Client: The target is a bacterial glutathione S-transferase, with this sequence: MAGFILYGTPGWGSALVEAQLDHYGLDYRFEKVGNLFKEPEARAKLENVNPLKQIPTLVLPDGQIMTESAAITLWLAQHTGRDDLVPGNGAPEQAAFLRWLIYLVANIYPTFTYVDDPSRFVSVEAAQAPFKAAVAAYRERLWHIVEEVAGAPWFLGERFSALDLYVGVMVHWTPRQAWFSANAPKLDAIANRAKALEALQPFWERNFPDA

The starting minibinder is: SEEERKELLEQLYPVASAVDEKLQEENGNQYNVTKKEFVEELKKAIDPELLAFMEKLGFTFEDAYSFYFK

The two are predicted to dock like this:
């Protein structure tokens, strides 16, 4: 049992890490933390583990704590010694993999953080809805950039990587996969292929169940 | 027809998007909106003309959920 402990909420940013743990076949325990933005108890549960009170939070087998899904992505590949999610040294895809991994977590992912509680950024209540709309439009422009560079059948072309798992998870977040079907057909196809991977079906069901 | 289906989806998308946003806000900004919640709210939000268009094409509320969320 006790390898890793993943703190998260099904279908949120912890899904980015959980997909990789499942892909690698690593043992972990999932600790559900609830809604960090609306539930003070969820934040308190994380306080002794992660002073930033953020998910995903991954506790390593030796007790060290990791946050930042991109850092965890790179660390897990080194820990396992595998290159089937993160291209290894010398692989022609490595530079593009690193660039677009960081692009997703540094540019697109924060747009969700900006609007989960807009009062943290915009104190005038009447301005909060326009702010959310502006951030949503910005996120769509960022996704258009990603669509232009995406390959086929996978993001990096013939080589499957963690980027495809990121896309598969993130299309479930606003503006939802219908937007991608209409506006980002390469990303839509990548997401569908990632969601069809047989080994990850239990992961997809836990994180994005059909009610 | 295929053209009618495209037109239906174009009319449906903004209504579905508004329902999704409302439900997320009511659920503490959780993006995980259930099929039951979505269908219930979509039924309230769709005007009679759009509903008639769905019925003409045999397009169900289950189809609307699948279209929007996949």
């Amino acid at each position: 049992m006790a390898g890793f402990i993943l703190y998260g909420t099904p279908g949120w940013g912890s899904a980015l890490v959980e997909a990789q743990l499942d892909h690698y076949g690593l043992d972990y325990r999932f600790e559900k933390v609830g809604n960090l933005f609306k539930e003070p108890e969820a934040r308190a549960k994380l306080e002794n583990v992660n002073p930033l009170k953020q998910i995903p939070t991954l506790v390593l087998p030796d007790g060290q704590i990791m946050t930042e899904s991109a850092a965890i992505t790179l660390w897990l590949a080194q820990h396992t010694g595998r290159d089937d999610l993160v291209p290894g040294n010398g692989a022609p895809e490595q530079a593009a993999f690193l660039r677009w991994l960081i692009y997703l977590v540094a540019n697109i992912y924060p747009t969700f953080t900006y609007v989960d509680d807009p009062s943290r950024f915009v104190s005038v209540e009447a301005a909060q809805a326009p702010f959310k709309a502006a951030v949503a439009a910005y996120r769509e422009r960022l996704w258009h950039i990603v669509e232009e560079v995406a390959g086929a059948p996978w993001f990096l072309g013939e080589r499957f990587s963690a980027l495809d798992l990121y896309v598969g998870v993130m299309v479930h977040w606003t503006p939802r996969q219908a937007w991608f079907s209409a506006n980002a057909p390469k990303l839509d196809a990548i997401a569908n292929r990632a969601k069809a991977l047989e080994a990850l079906q239990p992961f997809w069901e836990r994180n994005f169940p059909d009610a | 027809s295929e053209e009618e289906r495209k037109e239906l989806l174009e009319q449906l998308y903004p209504v579905a998007s508004a329902v999704d946003e409302k439900l997320q806000e009511e659920n503490g900004n959780q993006y995980n909106v259930t099929k039951k919640e979505f269908v219930e709210e979509l039924k309230k939000a769709i005007d009679p003309e759009l509903l008639a268009f769905m019925e003409k094409l045999g397009f169900t509320f289950e189809d609307a959920y699948s279209f929007y969320f996949k």

Consultant: Every structure and binding outcome here comes from computation, not experiment.

Client: Tell me if Y31F in the binder compromises binding.

Consultant: It doesn't; it is predicted to strengthen it. Binder Y31 sits in a loop, resting against target W12 and W173 while its backbone hydrogen-bonds to target R176. Phenylalanine keeps all that and also meets target F112. This aromatic patch seems to prefer a ring without a polar hydroxyl. The variant becomes the template, the design that later replacements build on and are compared with.

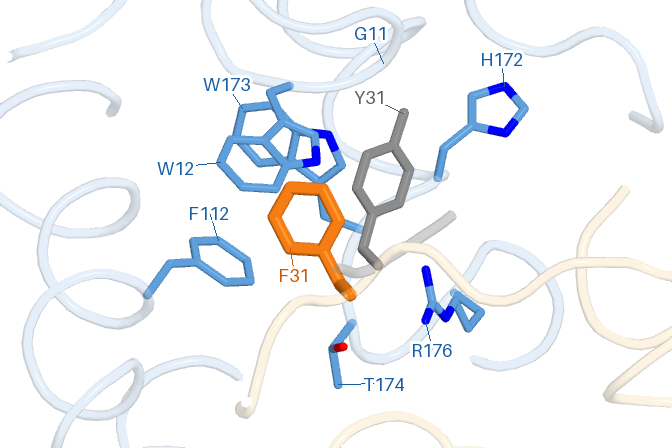
Binder Y31F, with the old side chain gray, the new one orange, and target residues including W12, F112, W173 and R176 blue. Dashes in these pictures mark polar contacts in a single prediction; only those that persist from model to model count as bonds in the text.

Client: If the binder carried N27W and F31E, would its binding get stronger?

Consultant: No, it is expected to weaken instead. Binder N27, in the first helix, has no steady partner, and tryptophan only grazes target N35 and K38. Glutamate at 31 gains hydrogen bonds to target T174 and a salt bridge to R176, but gives up W12 and W173. Losing that aromatic packing is a plausible cause, though the two replacements can't be separated. The template stays.

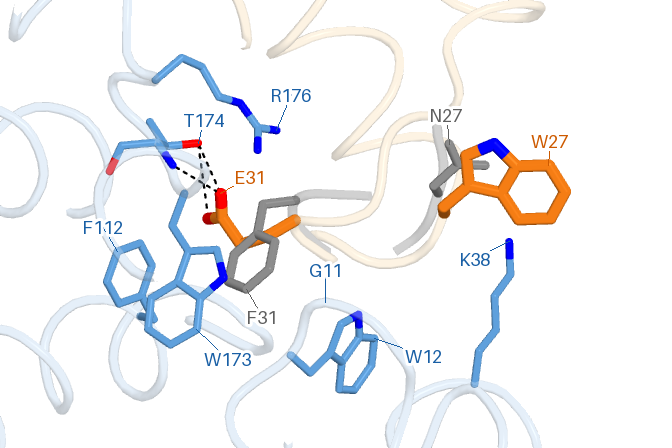
Binder N27W and F31E, with target W12, K38, F112, W173, T174 and R176.

Client: Does the Q24Y variant weaken or strengthen the association?

Consultant: It weakens it in the prediction. Binder Q24, in the first helix, hydrogen-bonds to target T174. Tyrosine loses that bond and merely brushes target F112, V115 and R176, while binder Y13 slips off target W179. The ring apparently offers too little in exchange for a well-placed amide.

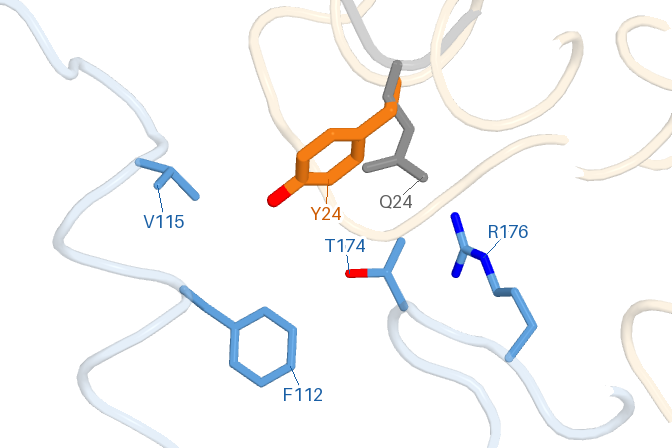
Binder Q24Y, with target F112, V115, T174 and R176.

Client: If Q30A were made, would you call the result a stronger or weaker binder?

Consultant: Neither; predicted binding is comparable. Binder Q30, in the loop, leans on target W12. Alanine does too and adds target F37, while the backbone of binder N27 gains a hydrogen bond to target N35. The long side chain looks dispensable, but without a clear gain the template keeps Q30.

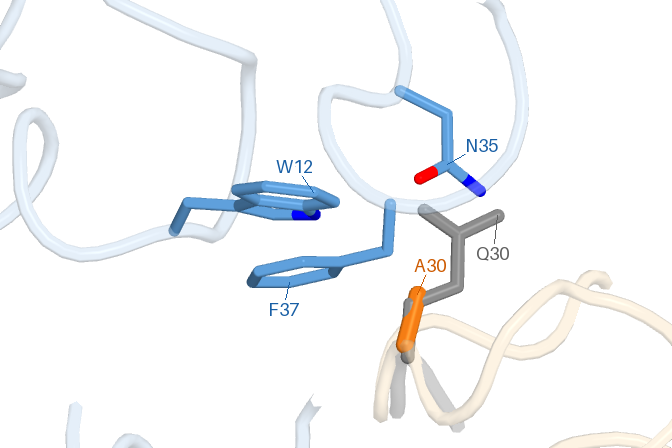
Binder Q30A, with target W12, N35 and F37.

Client: Is N29F an upgrade?

Consultant: No, more of a sidegrade, as modelled. The binder's loop residue N29 lies against target D116 and hydrogen-bonds to its backbone and to target K132. Phenylalanine trades these for a faint touch on target W12. The contacts don't explain why that costs so little. N29 stays.

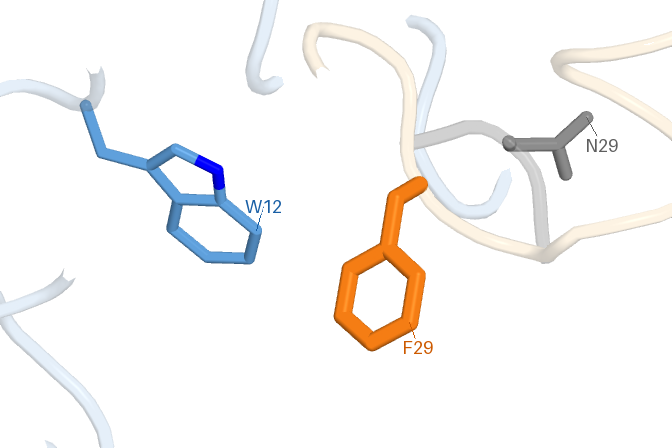
Binder N29F, with target W12 and the old binder laid onto the new pose.

Client: State how Q24Y together with N32I alters the interaction.

Consultant: The computed interaction is diminished. Binder position 24 again loses its bond to target T174. In the binder's loop, N32 touches and hydrogen-bonds to target W12, whereas isoleucine, with no polar side-chain atoms, settles against target G11 and F208. Since Q24Y is unfavorable alone, the effect of N32I remains unclear.

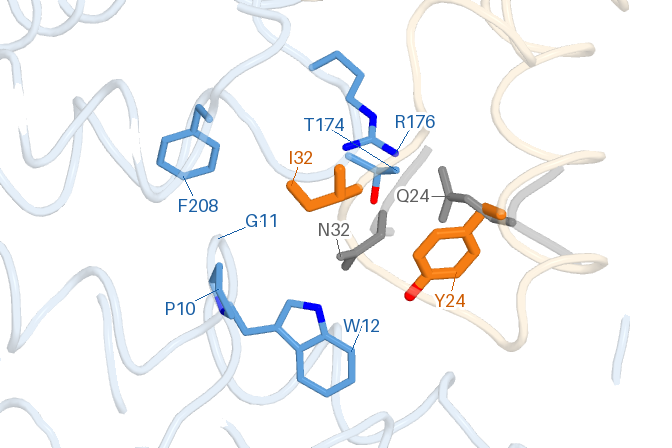
Binder Q24Y and N32I, with target G11, W12, T174, R176 and F208.

Client: Tell me if K70N compromises binding.

Consultant: It doesn't; predicted binding is stronger. K70, at the binder's C-terminus, contacts target Q177 and forms a salt bridge with target D188. Asparagine lies against target A211 instead, and binder Y13 loses target W179. A short, neutral side chain may suit this end better, but the contacts don't readily account for the gain. The template now carries Y31F and K70N.

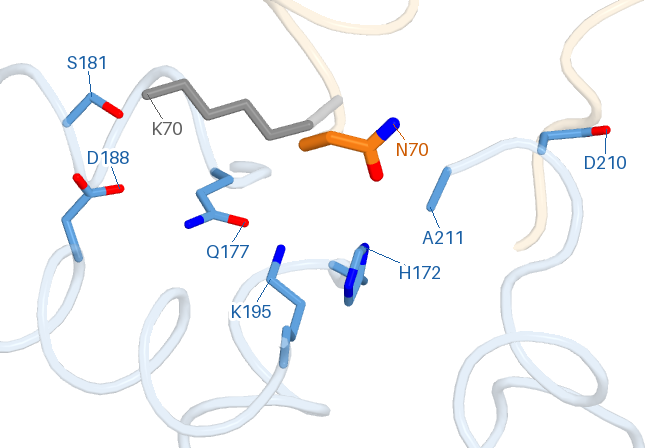
Binder K70N, with target Q177, D188, K195 and A211.

Client: If the binder carried K35I, would its binding get stronger?

Consultant: No, it is expected to stay about the same. Binder K35, in the second helix, rests on target D210 and hydrogen-bonds to it through its own backbone. Isoleucine does both, suggesting the charge isn't needed. Elsewhere, binder N29 swaps target D116 and K132 for W12, and binder Q30 bonds to the backbone of target F112. The template keeps K35.

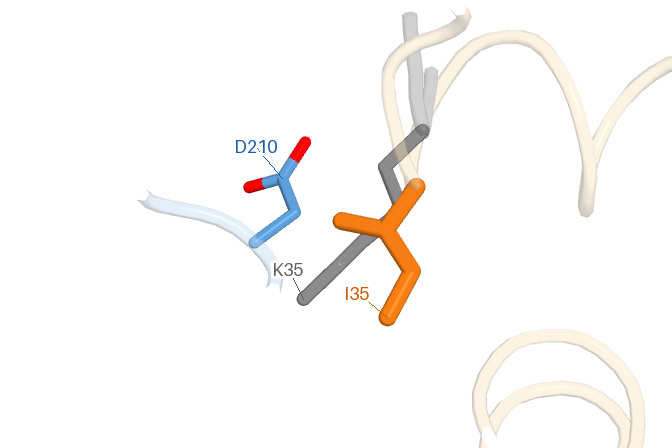
Binder K35I, with target D210.

Client: Does the D20E variant weaken or strengthen the association?

Consultant: It weakens the modelled association sharply. Binder D20, in the first helix, forms a salt bridge with target R176. Glutamate keeps it and adds a hydrogen bond to target T174, and binder Q30 gains bonds too. However, binder E25 loses its salt bridge to target K132, and binder N29 leaves target D116. The charge is unchanged, so the extra methylene may be pushing the neighboring interface out of register.

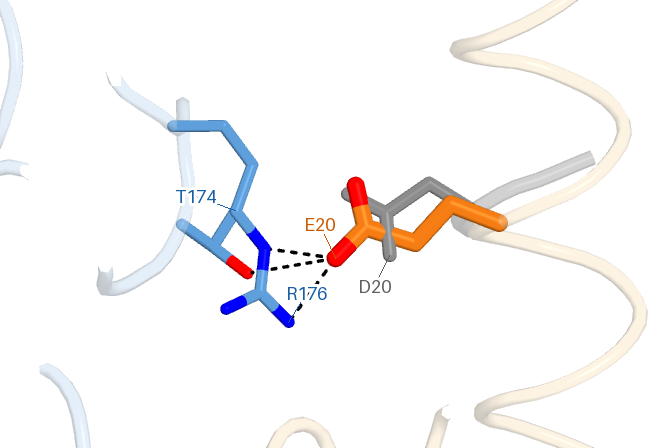
Binder D20E, with target T174 and R176.

Client: If N29G were made, would you call the result a stronger or weaker binder?

Consultant: Weaker, by prediction. In this template, binder N29 hydrogen-bonds to target K132 and the backbones of V115 and D116. Glycine scarcely reaches D116. Phenylalanine also sheds the bonds at this position without a penalty, so added loop flexibility may be part of the cost.

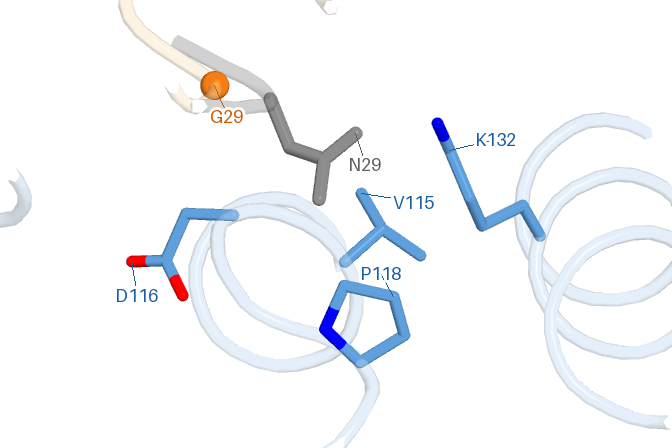
Binder N29G, with target V115, D116 and K132.

Client: Is K35H with F69Q an upgrade?

Consultant: No, a large predicted downgrade. Histidine preserves binder K35's contacts with target D210. In the binder's fourth helix, glutamine retains F69's backbone bond to target H172 but loses its packing against target R176. Binder E25 also loses target K132, and binder N29 moves from target D116 to W12. Aromatic rings pair well with arginine's flat, charged end, so I suspect F69Q, though this variant doesn't isolate it.

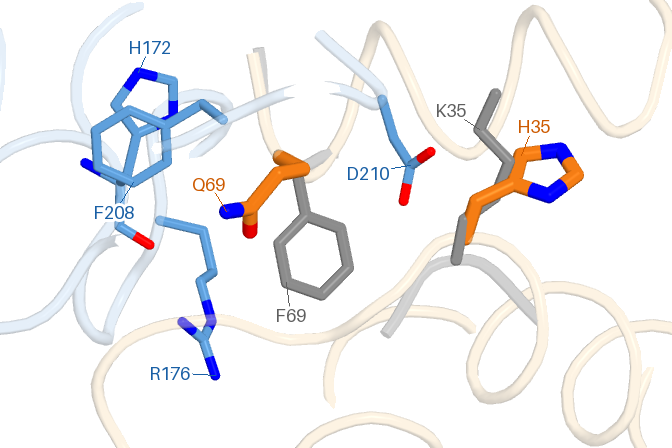
Binder K35H and F69Q, with target H172, R176, F208 and D210.

Client: State how the Y13N replacement alters the interaction.

Consultant: The predicted interaction is diminished. Binder Y13, in the first helix, covers target A178, which asparagine hardly reaches. Binder N29 again shifts to target W12. Alanine's small nonpolar surface is probably better served by a broad ring than by a short amide.

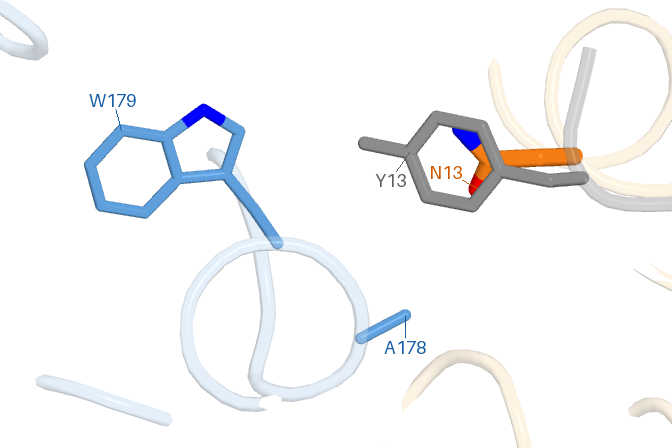
Binder Y13N, with target A178 and W179.

Client: Tell me if N29K compromises binding.

Consultant: Yes, modelled binding is compromised. Lysine still lies against target D116 but forms no salt bridge with it, and asparagine's hydrogen bonds are gone. A positive charge near target K132 may also be unwelcome.

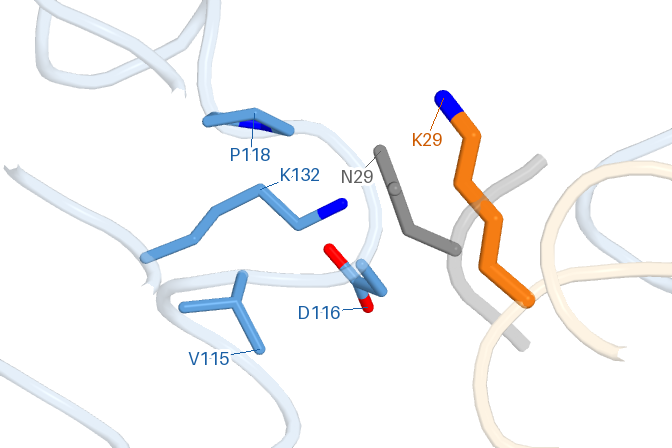
Binder N29K, with target V115, D116 and K132.

Client: If the binder carried N29P, would its binding get stronger?

Consultant: No, it is predicted to weaken instead. Proline fits against target F37, V115 and D116 without asparagine's hydrogen bonds. New contacts from binder N27 to target K38 and binder Y68 to target A178 don't compensate. Proline restricts the backbone, perhaps to a shape that suits this loop poorly.

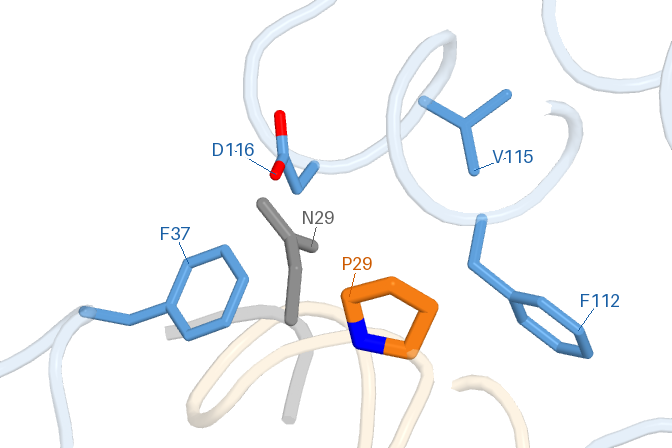
Binder N29P, with target F37, V115 and D116 and the old binder laid onto the new pose.

Client: Does the F69P variant weaken or strengthen the association?

Consultant: It greatly weakens the computed association. Binder F69 lies against target R176 and bonds through its backbone to target H172. With proline, the binder can't be placed reliably, so its new contacts are unknown. Proline removes both the aromatic ring and the backbone NH, and may distort the helix.

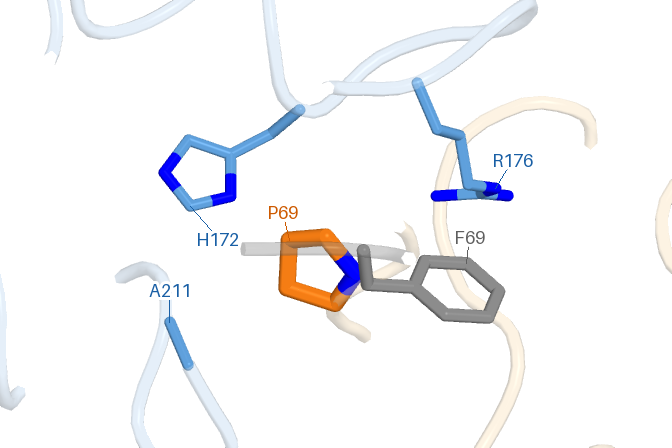
Binder F69P, with target H172, R176 and A211.

Client: If V33I and F67W were made, would you call the result a stronger or weaker binder?

Consultant: Stronger, as predicted. Binder loop position 33 only skims target R176 with either side chain, and position 67, in the fourth helix, sits on target A178 with either ring. Binder Y13 regains target W179 and hydrogen-bonds to the backbone of target P175, while binder N29 trades target D116 and K132 for W12. The bulkier side chains may seat the binder better, but neither earns the credit alone. Both join the template.

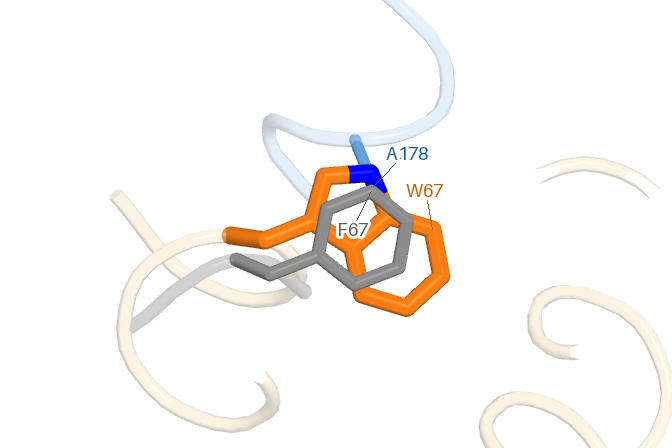
Binder F67W, with target A178.

Client: Is Y68S an upgrade?

Consultant: No, a steep downgrade in the prediction. Binder Y68, in the fourth helix, presses against target R176 and A178 and makes backbone-to-backbone hydrogen bonds with target Q177 and A178. The serine variant has no trustworthy bound arrangement. Serine could make the same backbone bonds in principle, so the ring probably helps hold this segment in place.

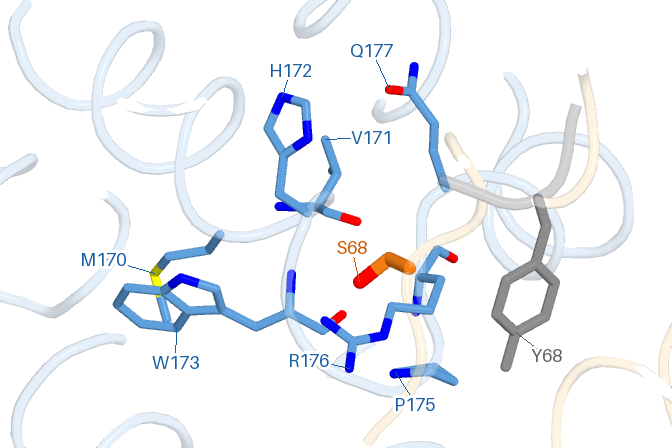
Binder Y68S laid onto the earlier design's pose, with target H172, P175, R176 and Q177.

Client: Which design ranks highest overall?

Consultant: The template carrying Y31F, V33I, F67W and K70N. It is predicted to bind far better than the start, with a confidently modelled interface.

Its sequence is: SEEERKELLEQLYPVASAVDEKLQEENGNQFNITKKEFVEELKKAIDPELLAFMEKLGFTFEDAYSWYFN

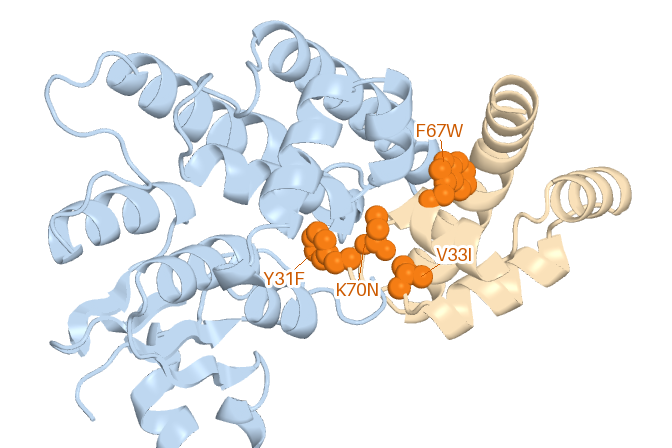
The whole final complex, with the target pale blue, the binder pale orange and the side chains that differ from the start as orange spheres.

Client: What does this target want from a binder?

Consultant: The predictions favor aromatic packing around the target's stretch from H172 to W179. That means binder F31 against target W12, F112 and W173, binder Y68 and F69 against target R176, and binder Y13 and W67 over target A178, with W67 supported only alongside I33. They also favor closely fitted polar contacts: a short aspartate at binder 20 for target R176 and glutamine at 24 for target T174, accompanied by binder E25's salt bridge to target K132.

Elsewhere on the binder, asparagine outranks lysine at 70, while 30 tolerates alanine and 35 isoleucine. Position 29 accepts asparagine or phenylalanine but fares worse with glycine, lysine or proline. The predictions disfavor tyrosine at 24 and asparagine at 13, and probably glutamate at 31. Above all, they argue against lengthening D20 or removing the aromatic rings at 68 and 69.